User: An exposed phenylalanine sits on a strand of my target, the OB-fold domain of a RecD2 DNA helicase from Lactobacillaceae. How does my antibody Fv meet it?

Target: MTGVVKRVTFADGFFRILEVMVLTTDLPWSQPMITVTGPVGTVSEGQVYRFVGYLTTNRRYGAQMVARFSEAVAN

Starting Fv: VH: QVQLQESGPGLVKPSETLSLTCTVSGYSDSYGYTWNWIRQPFGKGLEWMGYILYETYIKFNPSLKNRVTISRDTSKNQFSLKLSSVTAADTAVYYCARIDVFEYKNYWGQGTTVTVSS VL: DIQMTQSPSSLSASVGDRVTITCRASQDLSKFLNWYQQKPGKAPKLLIYYTDTLQSGVPSRFSGSGSGTDYTFTISSLQPEDIATYFCQQAYSSPKTFGGGTKLEIK

Predicted starting complex, target first:
Amino acid sequence: MTGVVKRVTFADGFFRILEVMVLTTDLPWSQPMITVTGPVGTVSEGQVYRFVGYLTTNRRYGAQMVARFSEAVAN
Amino acid sequence: QVQLQESGPGLVKPSETLSLTCTVSGYSDSYGYTWNWIRQPFGKGLEWMGYILYETYIKFNPSLKNRVTISRDTSKNQFSLKLSSVTAADTAVYYCARIDVFEYKNYWGQGTTVTVSS
Amino acid sequence: DIQMTQSPSSLSASVGDRVTITCRASQDLSKFLNWYQQKPGKAPKLLIYYTDTLQSGVPSRFSGSGSGTDYTFTISSLQPEDIATYFCQQAYSSPKTFGGGTKLEIK
């Protein structure tokens, strides 16, 4: 999934919770925004990243992407 | 309205385990919260002890030398602290807090005093 | 661990004065820095998070600024009800350490 990091809502070491505007994805996701969680490290708001991971659905936490890592995408 | 209340023994003997429970009452949104324990020795600063997030991410203050256990019981709307091998240095006011990671809404208990004495 | 150096440790000011409190971190916080107010016998109350965002219901005389390792908390016009101890807290990484506090008194 490739998207723009709109907000870093939580950080703890390498762990992040992000609000991401979806640009392209092969995930079964149709909404313009997705929550991304995981040890993705430092990311900059307003920048485009590629996230690798999977969707998780939980009645308690809702639907979100769990990412193993991120990489910046050159403009 | 969300309220948090600490409960447990106010007096604990040295070398024993301090055990506290935080009960959450009122309307509660359970998504995206850190469930924290913070303590404050009398007349001193605040010390963050640890949190649990998403039931899967647990962090503790390393200064507590692995004496801390935090657990959450969602069926009872509670979370708990255990601090093992206590000494007089563990005498403090203990606070529980629920902190929203998205909107930063903070809910704190009123605090409970725990005294470590023989 | 990220060390937080808060100054001053105590401050005496008159009603209407501008009050400034500073915190310095041992490393970059990327603006994950909070300010709390604590009145005697009460739990801490969050005033400002993410350096400069006021919590709902916090008066506009309170403000925060800073970046990197250096952060500032300001009361633009001190009021009698602002008597309290103020703490910064880094929220960048665990342990989420607090500054040593600033006890604010009215002359």
């Amino acid at each position: 999934m490739t998207g723009v990091v709109k907000r870093v809502t939580f950080a703890d070491g390498f762990f992040r919770i992000l609000e991401v505007m979806v640009l392209t994805t092969d995930l079964p996701w149709s909404q313009p925004m997705i929550t991304v969680t995981g040890p993705v490290g430092t990311v900059s708001e307003g920048q485009v990243y590629r996230f690798v991971g999977y969707l998780t659905t939980n009645r308690r936490y809702g639907a979100q992407m769990v990412a193993r890592f991120s990489e910046a995408v050159a403009n | 309205q969300v309220q948090l209340q600490e409960s447990g023994p106010g007096l604990v003997k040295p070398s024993e385990t301090l055990s506290l429970t935080c009960t959450v009452s009122g309307y509660s949104d359970s998504y995206g919260y850190t469930w924290n324990w913070i303590r404050q020795p009398f007349g001193k600063g605040l010390e963050w002890m640890g949190y649990i997030l998403y039931e899967t991410y647990i962090k503790f203050n390393p200064s507590l030398k692995n004496r801390v256990t935090i657990s959450r019981d969602t069926s009872k709307n509670q979370f708990s602290l255990k601090l093992s091998s206590v000494t007089a240095a563990d005498t403090a006011v203990y606070y529980c807090a629920r902190i929203d990671v998205f909107e930063y809404k903070n809910y704190w208990g009123q605090g409970t005093t725990v005294t470590v004495s023989s | 661990d990220i060390q937080m150096t808060q100054s001053p440790s105590s401050l005496s000011a008159s009603v209407g004065d501008r009050v400034t409190i500073t915190c310095r971190a041992s490393q970059d916080l990327s603006k994950f820095l909070n300010w709390y107010q604590q009145k005697p016998g009460k739990a801490p109350k969050l005033l400002i998070y993410y350096t400069d965002t006021l919590q709902s219901g916090v008066p506009s005389r309170f403000s925060g600024s800073g970046s990197g390792t250096d952060y500032t908390f300001t009361i633009s016009s001190l009021q009698p009800e602002d008597i309290a101890t103020y703490f910064c807290q880094q929220a960048y990484s665990s342990p989420k350490t607090f500054g040593g506090g600033t006890k604010l008194e009215i002359k």

Model: Every structure and binding effect here is inferred by computation, with nothing measured. Numbering sequentially along each chain, that residue is target F10, surrounded by heavy-chain T34, Y51, L53 and V101. Nearby, target D12 hydrogen-bonds to heavy-chain Y51 and light-chain S94. Each step is compared with the parent, the best design so far.

User: Could you check whether heavy-chain Y to L at position 54 and E to Q at position 55, with light-chain Y to K at position 92, give the target a stronger partner?

Model: No, a predicted weaker one, so the parent stays. In the parent, heavy-chain Y54 in CDR-H2 rests on target I17, heavy-chain E55 has no lasting contact, and light-chain Y92 in CDR-L3 grazes the target. The variant cannot be placed reliably, leaving the cause open.

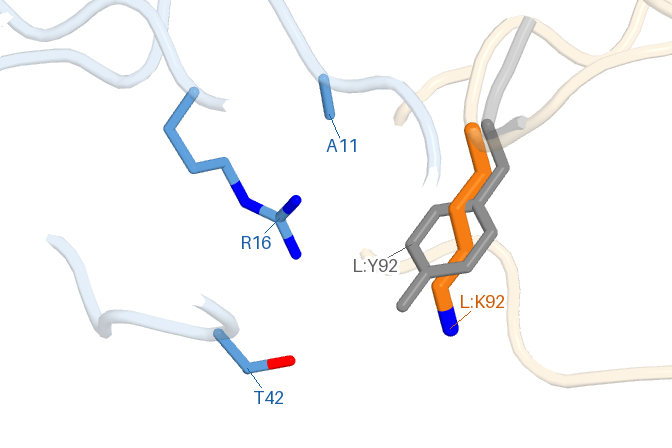
Light-chain Y to K at position 92, with the old side chain gray, the new orange, and target A11, R16 and T42 blue. The close-ups each come from a single predicted structure, whose polar contacts are dashed; the text follows the consensus of the predictions, so the two can differ.

User: What happens to binding with heavy-chain G to I at position 32 and light-chain S to D at position 93?

Model: Predicted binding improves, and both swaps carry forward. The CDR-H1 isoleucine brushes target I17, Y61 and Q64, where glycine has no steady contact. The aspartate turns a glancing touch into a hydrogen bond with the target G13 backbone, despite the like charge of neighbouring D12. Heavy-chain Y54 also leaves target I17 and bonds to Q64. Either swap could be responsible.

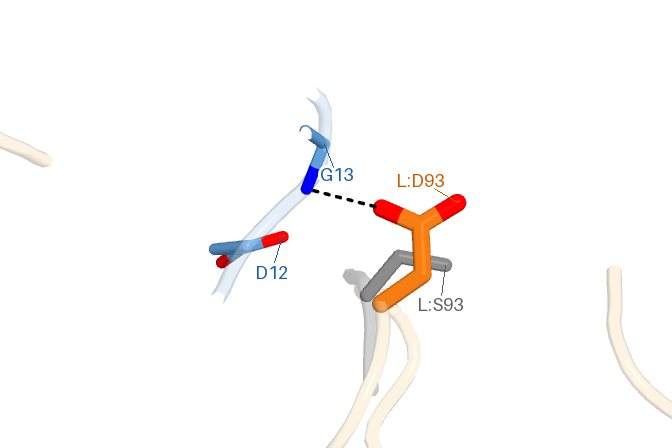
Light-chain S to D at position 93, beside target D12 and G13.

User: Predict the effect on complex formation of heavy-chain Y to E at position 54 and F to L at position 102, with light-chain S to D at position 94.

Model: It is predicted to be strongly disfavoured. No dependable structure emerges, but the swaps remove rings lying against target F15 and Y61, and against T9 and E19. They also replace a serine bonded to target D12 with an acid that might repel it.

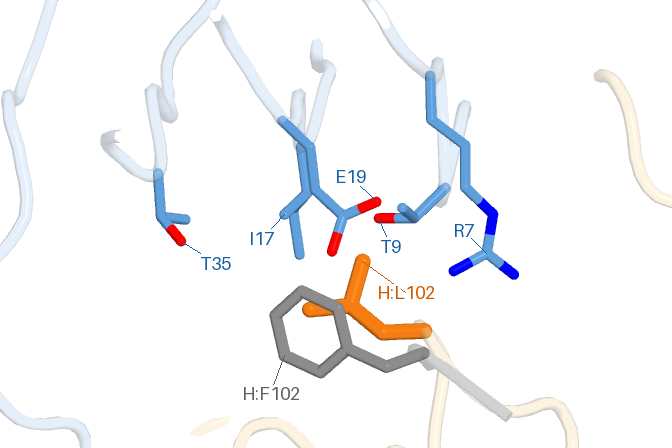
Heavy-chain F to L at position 102, overlaid on the parent's pose near target R7, T9 and E19.

User: So if I introduce heavy-chain L to F at position 53 and F to R at position 102, does binding go down?

Model: Yes, predicted binding drops. The CDR-H3 arginine gains a salt bridge to target E19 but loses phenylalanine's packing against T9 and backbone bond to R7. The new CDR-H2 ring keeps target F10 and F15 but trades I17 for D12. The salt bridge apparently cannot cover these losses.

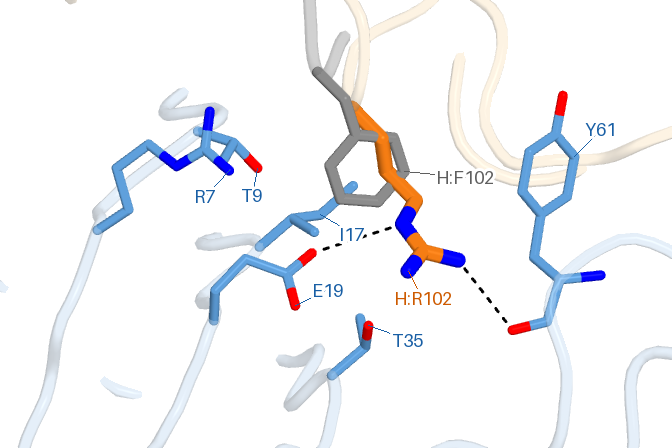
Heavy-chain F to R at position 102, with target R7, T9, E19 and Y61.

User: Do heavy-chain L to W at position 53, Y to E at position 54 and Y to S at position 57 make a stronger partner?

Model: No, a far weaker one is predicted. Tryptophan misses leucine's contact with target I17, while glutamate and serine lose the tyrosines' hold on target F15. Uncovering this hydrophobic patch plausibly hurts.

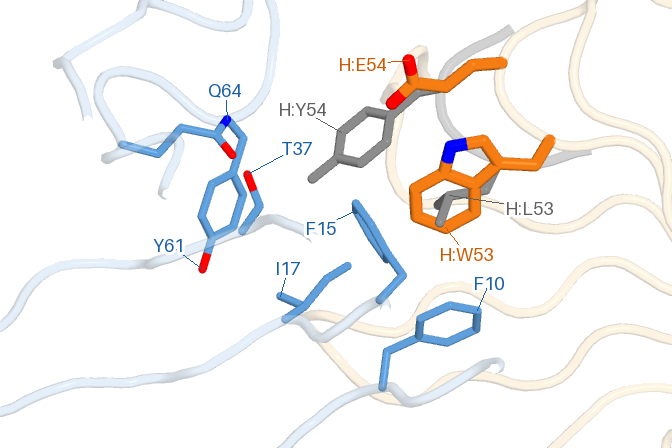
Heavy-chain L to W at position 53 and Y to E at position 54, with target F10, F15, I17 and Y61.

User: What happens with heavy-chain L to A at position 53 and light-chain Y to P at position 92?

Model: Predicted binding deteriorates sharply. The bound arrangement is uncertain, but alanine is probably too short to span target F10, F15 and I17 as leucine does. Proline replaces a lightly touching tyrosine and may distort CDR-L3.

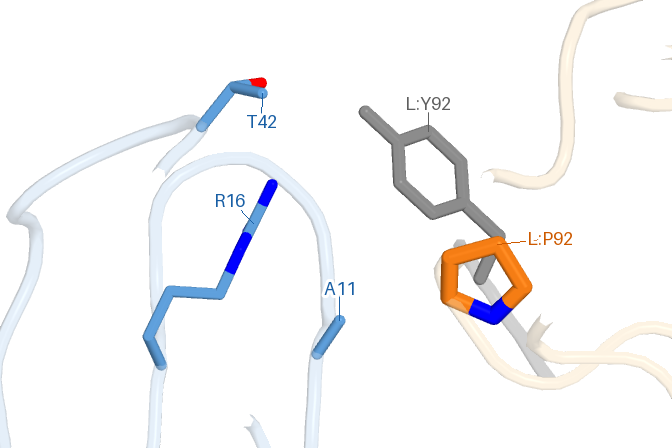
Light-chain Y to P at position 92, overlaid on the parent's pose near target A11, R16 and T42.

User: Predict the outcome of heavy-chain L to F at position 53 and F to Y at position 102, with light-chain D to N at position 93.

Model: Complex formation is predicted to be disfavoured. Tyrosine preserves the bond to target R7, and asparagine the bond to target G13. Heavy-chain F53 again misses target I17, a possible cause, although other binder residues pick up that contact.

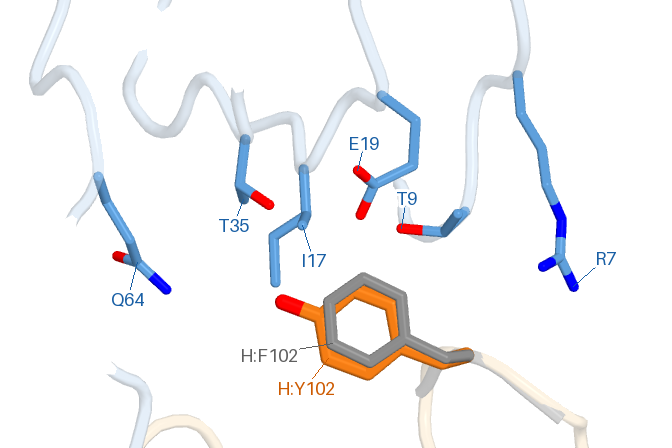
Heavy-chain F to Y at position 102, with target R7, T9, I17 and E19.

User: So if I introduce heavy-chain Y to E at position 54 and light-chain S to T at position 94, does binding go down?

Model: No, it is predicted to hold about steady, and the parent stays. Glutamate gives up target F15, Y61 and Q64 for a salt bridge with R60, which may compensate. Threonine retains a hydroxyl and serine's bonds to target D12.

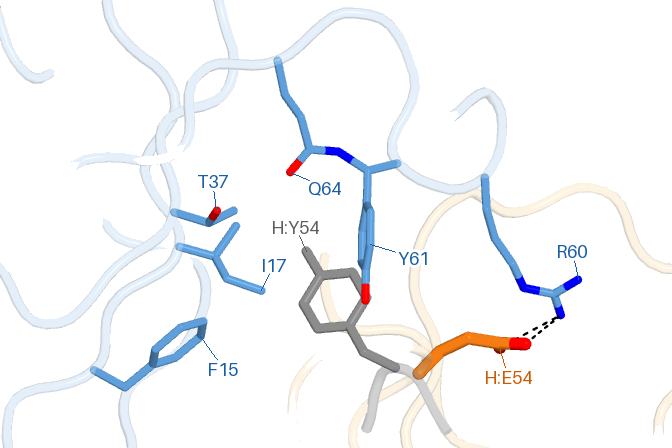
Heavy-chain Y to E at position 54, with target F15, R60, Y61 and Q64.

User: Could you check whether heavy-chain L to Q at position 53 and F to Y at position 102 make a stronger partner?

Model: No, a much weaker one is predicted, with no trustworthy placement. Polar glutamine probably suits the hydrophobic patch at target F10 poorly, though the tyrosine's share cannot be separated.

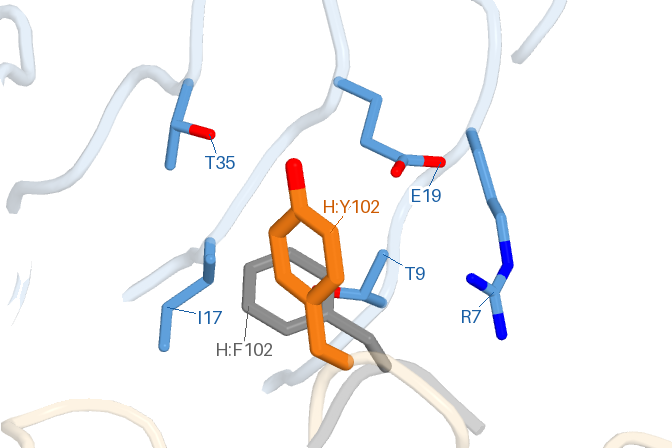
Heavy-chain F to Y at position 102, overlaid on the parent's pose near target R7, T9 and E19.

User: What happens with heavy-chain Y to K at position 31 and Y to S at position 54, plus light-chain D to N at position 93?

Model: Binding is expected to deteriorate. Serine loses tyrosine's contacts with target F15, Y61 and Q64 and gains nothing, which may be the cost. Lysine only skims the similarly charged target R60, while asparagine keeps the bond to target G13.

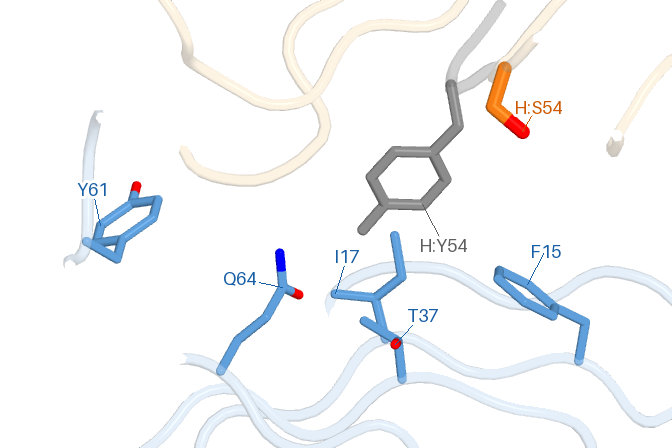
Heavy-chain Y to S at position 54, with target F15, Y61 and Q64.

User: Predict the outcome of heavy-chain Y to G at position 31 and Y to L at position 54, with light-chain A to G at position 91.

Model: Complex formation is predicted to be favoured, making this the parent. Heavy-chain G31 replaces a glancing contact with a backbone-to-backbone hydrogen bond to target R60, a plausible source of the gain. Leucine keeps target Y61 while releasing F15 and Q64, and light-chain position 91 still just grazes target A11. The same leucine appears in the weaker first step, so context seems to matter.

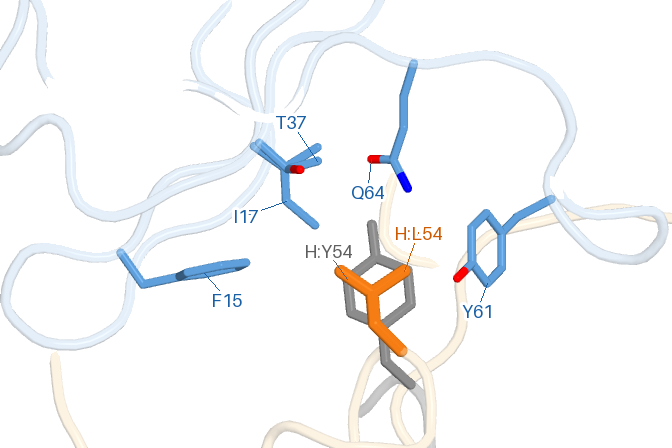
Heavy-chain Y to L at position 54, with target F15, Y61 and Q64.

User: So if I introduce heavy-chain S to T at position 30, G to T at position 31 and E to T at position 103, does binding go down?

Model: No, predicted binding goes up, and all three swaps join the parent. Where serine only brushes the target, heavy-chain T30 bonds to the target R59 backbone and leans on Y61, perhaps helped by its extra methyl. Heavy-chain T31 keeps the backbone bond to target R60. Heavy-chain position 103 has no stable contact either way.

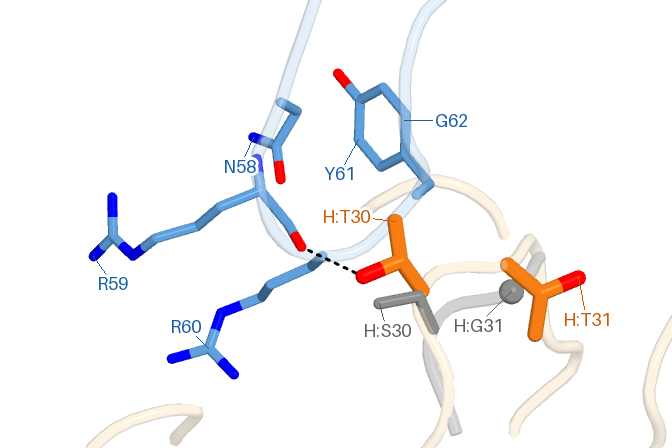
Heavy-chain S to T at position 30 and G to T at position 31, with target R59, R60 and Y61.

User: Do heavy-chain T to S at position 30, T to Y at position 31 and Y to K at position 104 make a stronger partner?

Model: No, a far weaker one is expected. Serine takes over the backbone bond to target R60 but loses R59 and Y61, and the new tyrosine hardly engages. Lysine preserves the bond to the target T9 backbone, so the contacts point tentatively to a poorer CDR-H1 fit.

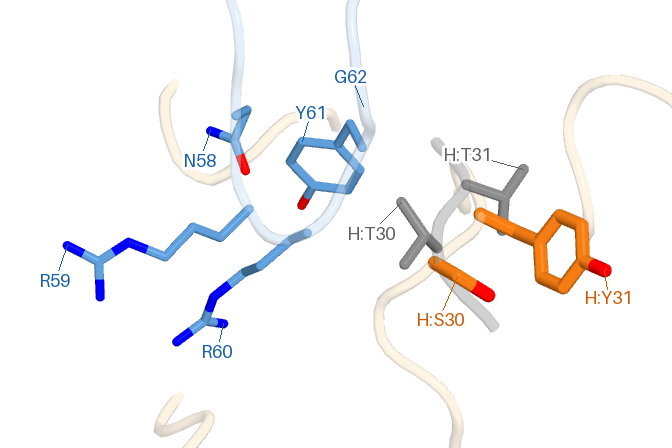
Heavy-chain T to S at position 30 and T to Y at position 31, with target R59, R60 and Y61.

User: What happens with heavy-chain I to Y at position 32 and light-chain D to Q at position 93?

Model: Predicted binding deteriorates greatly. Tyrosine adds contacts with target T35 and Q64, yet heavy-chain T30 and T31 lose their bonds to the target backbone, as though the larger ring displaces their loop. Glutamine also loses the bond to target G13.

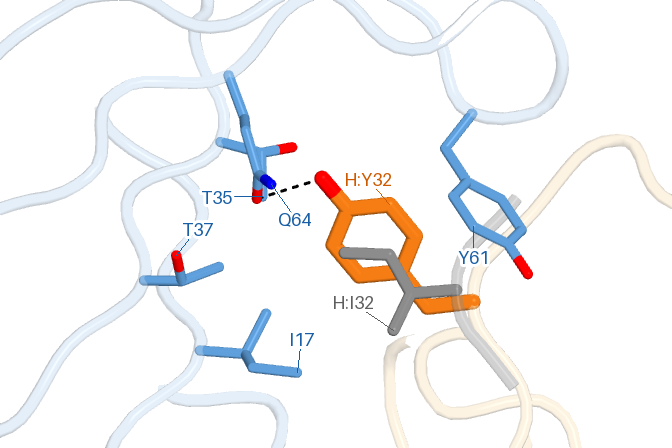
Heavy-chain I to Y at position 32, with target I17, T35, Y61 and Q64.

User: Predict the outcome of heavy-chain I to T at position 32 and L to V at position 54, with light-chain D to L at position 93.

Model: Complex formation is predicted to be heavily disfavoured. The smaller side chains seem to fall short: threonine loses target I17 and Y61, and valine loses target T37 and Y61. Leucine's side chain cannot hydrogen-bond to target G13.

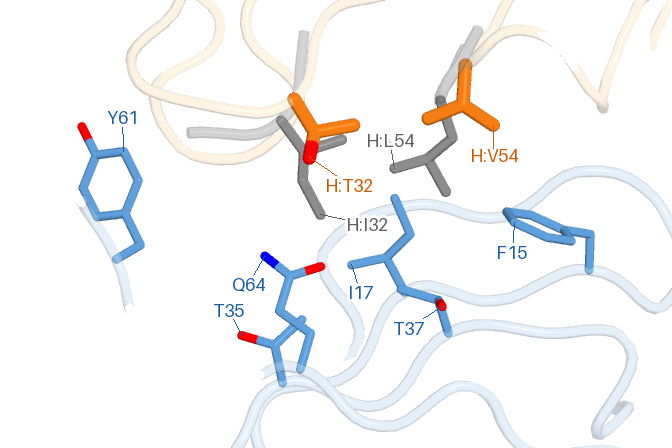
Heavy-chain I to T at position 32 and L to V at position 54, with target I17, T37 and Y61.

User: So if I introduce heavy-chain Y to R at position 51, with light-chain Y to W at position 50 and D to E at position 93, does binding go down?

Model: Yes, predicted binding drops steeply. Arginine forms a salt bridge with target D12 but abandons F10, and the longer glutamate loses the bond to target G13. The CDR-L2 tryptophan gains packing against target R7 and T9, apparently too little to compensate.

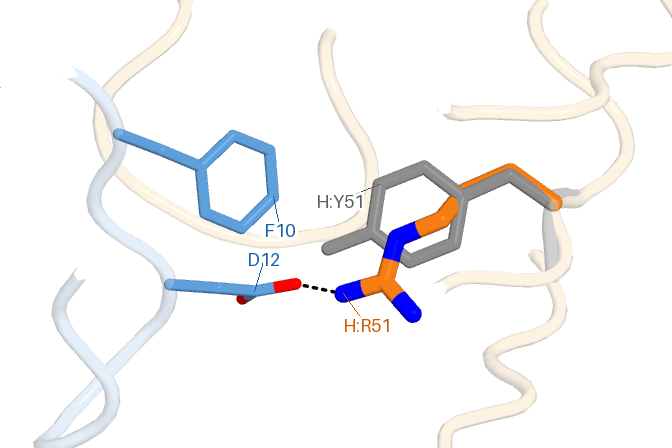
Heavy-chain Y to R at position 51, with target F10 and D12.

User: Could you check whether light-chain Y to D at position 49 and D to H at position 93 make a stronger partner?

Model: No, a much weaker one is predicted. The framework aspartate loses only a faint touch on target R7, and histidine keeps the bond to target G13. These local changes explain little, though farther away heavy-chain T30 releases target R59 and Y61.

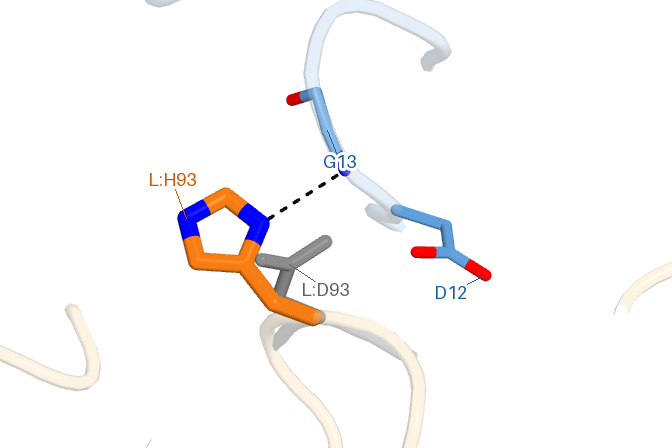
Light-chain D to H at position 93, with target D12 and G13.

User: Which design comes out best, and what does this target want?

Model: The current parent is predicted to bind far better than the start, with a confidently modelled interface. It carries heavy-chain T30, T31, I32, L54 and T103, plus light-chain G91 and D93.

Final Fv: VH: QVQLQESGPGLVKPSETLSLTCTVSGYSDTTIYTWNWIRQPFGKGLEWMGYILLETYIKFNPSLKNRVTISRDTSKNQFSLKLSSVTAADTAVYYCARIDVFTYKNYWGQGTTVTVSS VL: DIQMTQSPSSLSASVGDRVTITCRASQDLSKFLNWYQQKPGKAPKLLIYYTDTLQSGVPSRFSGSGSGTDYTFTISSLQPEDIATYFCQQGYDSPKTFGGGTKLEIK

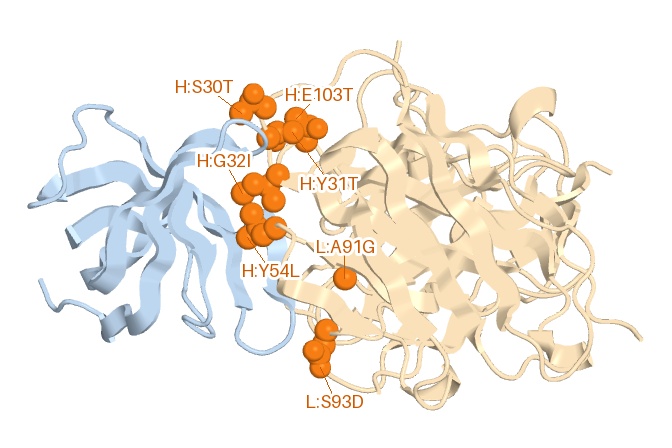
The whole final complex, with the target pale blue, the binder pale orange and side chains that differ from the start as orange spheres.

Because every step combines swaps, preferences at single positions are inferences. The predictions favour hydrophobic cover over target F10, F15 and I17, with leucine at heavy-chain position 53 and tyrosines at 51 and 57. They also favour heavy-chain F102 lying against target T9, its backbone bonded to R7.

Along target R59 to Y61, they favour compact residues making backbone bonds at heavy-chain positions 30 and 31, backed by medium-sized aliphatic side chains at 32 and 54. Around target D12 and G13, they favour short polar groups: aspartate at light-chain position 93, despite its charge, and serine or threonine at 94.

The designs to avoid, by these predictions, replace heavy-chain L53, put large rings at heavy-chain positions 31 or 32, shorten heavy-chain positions 32 and 54, or trade the rings at heavy-chain positions 51 and 102 for salt bridges.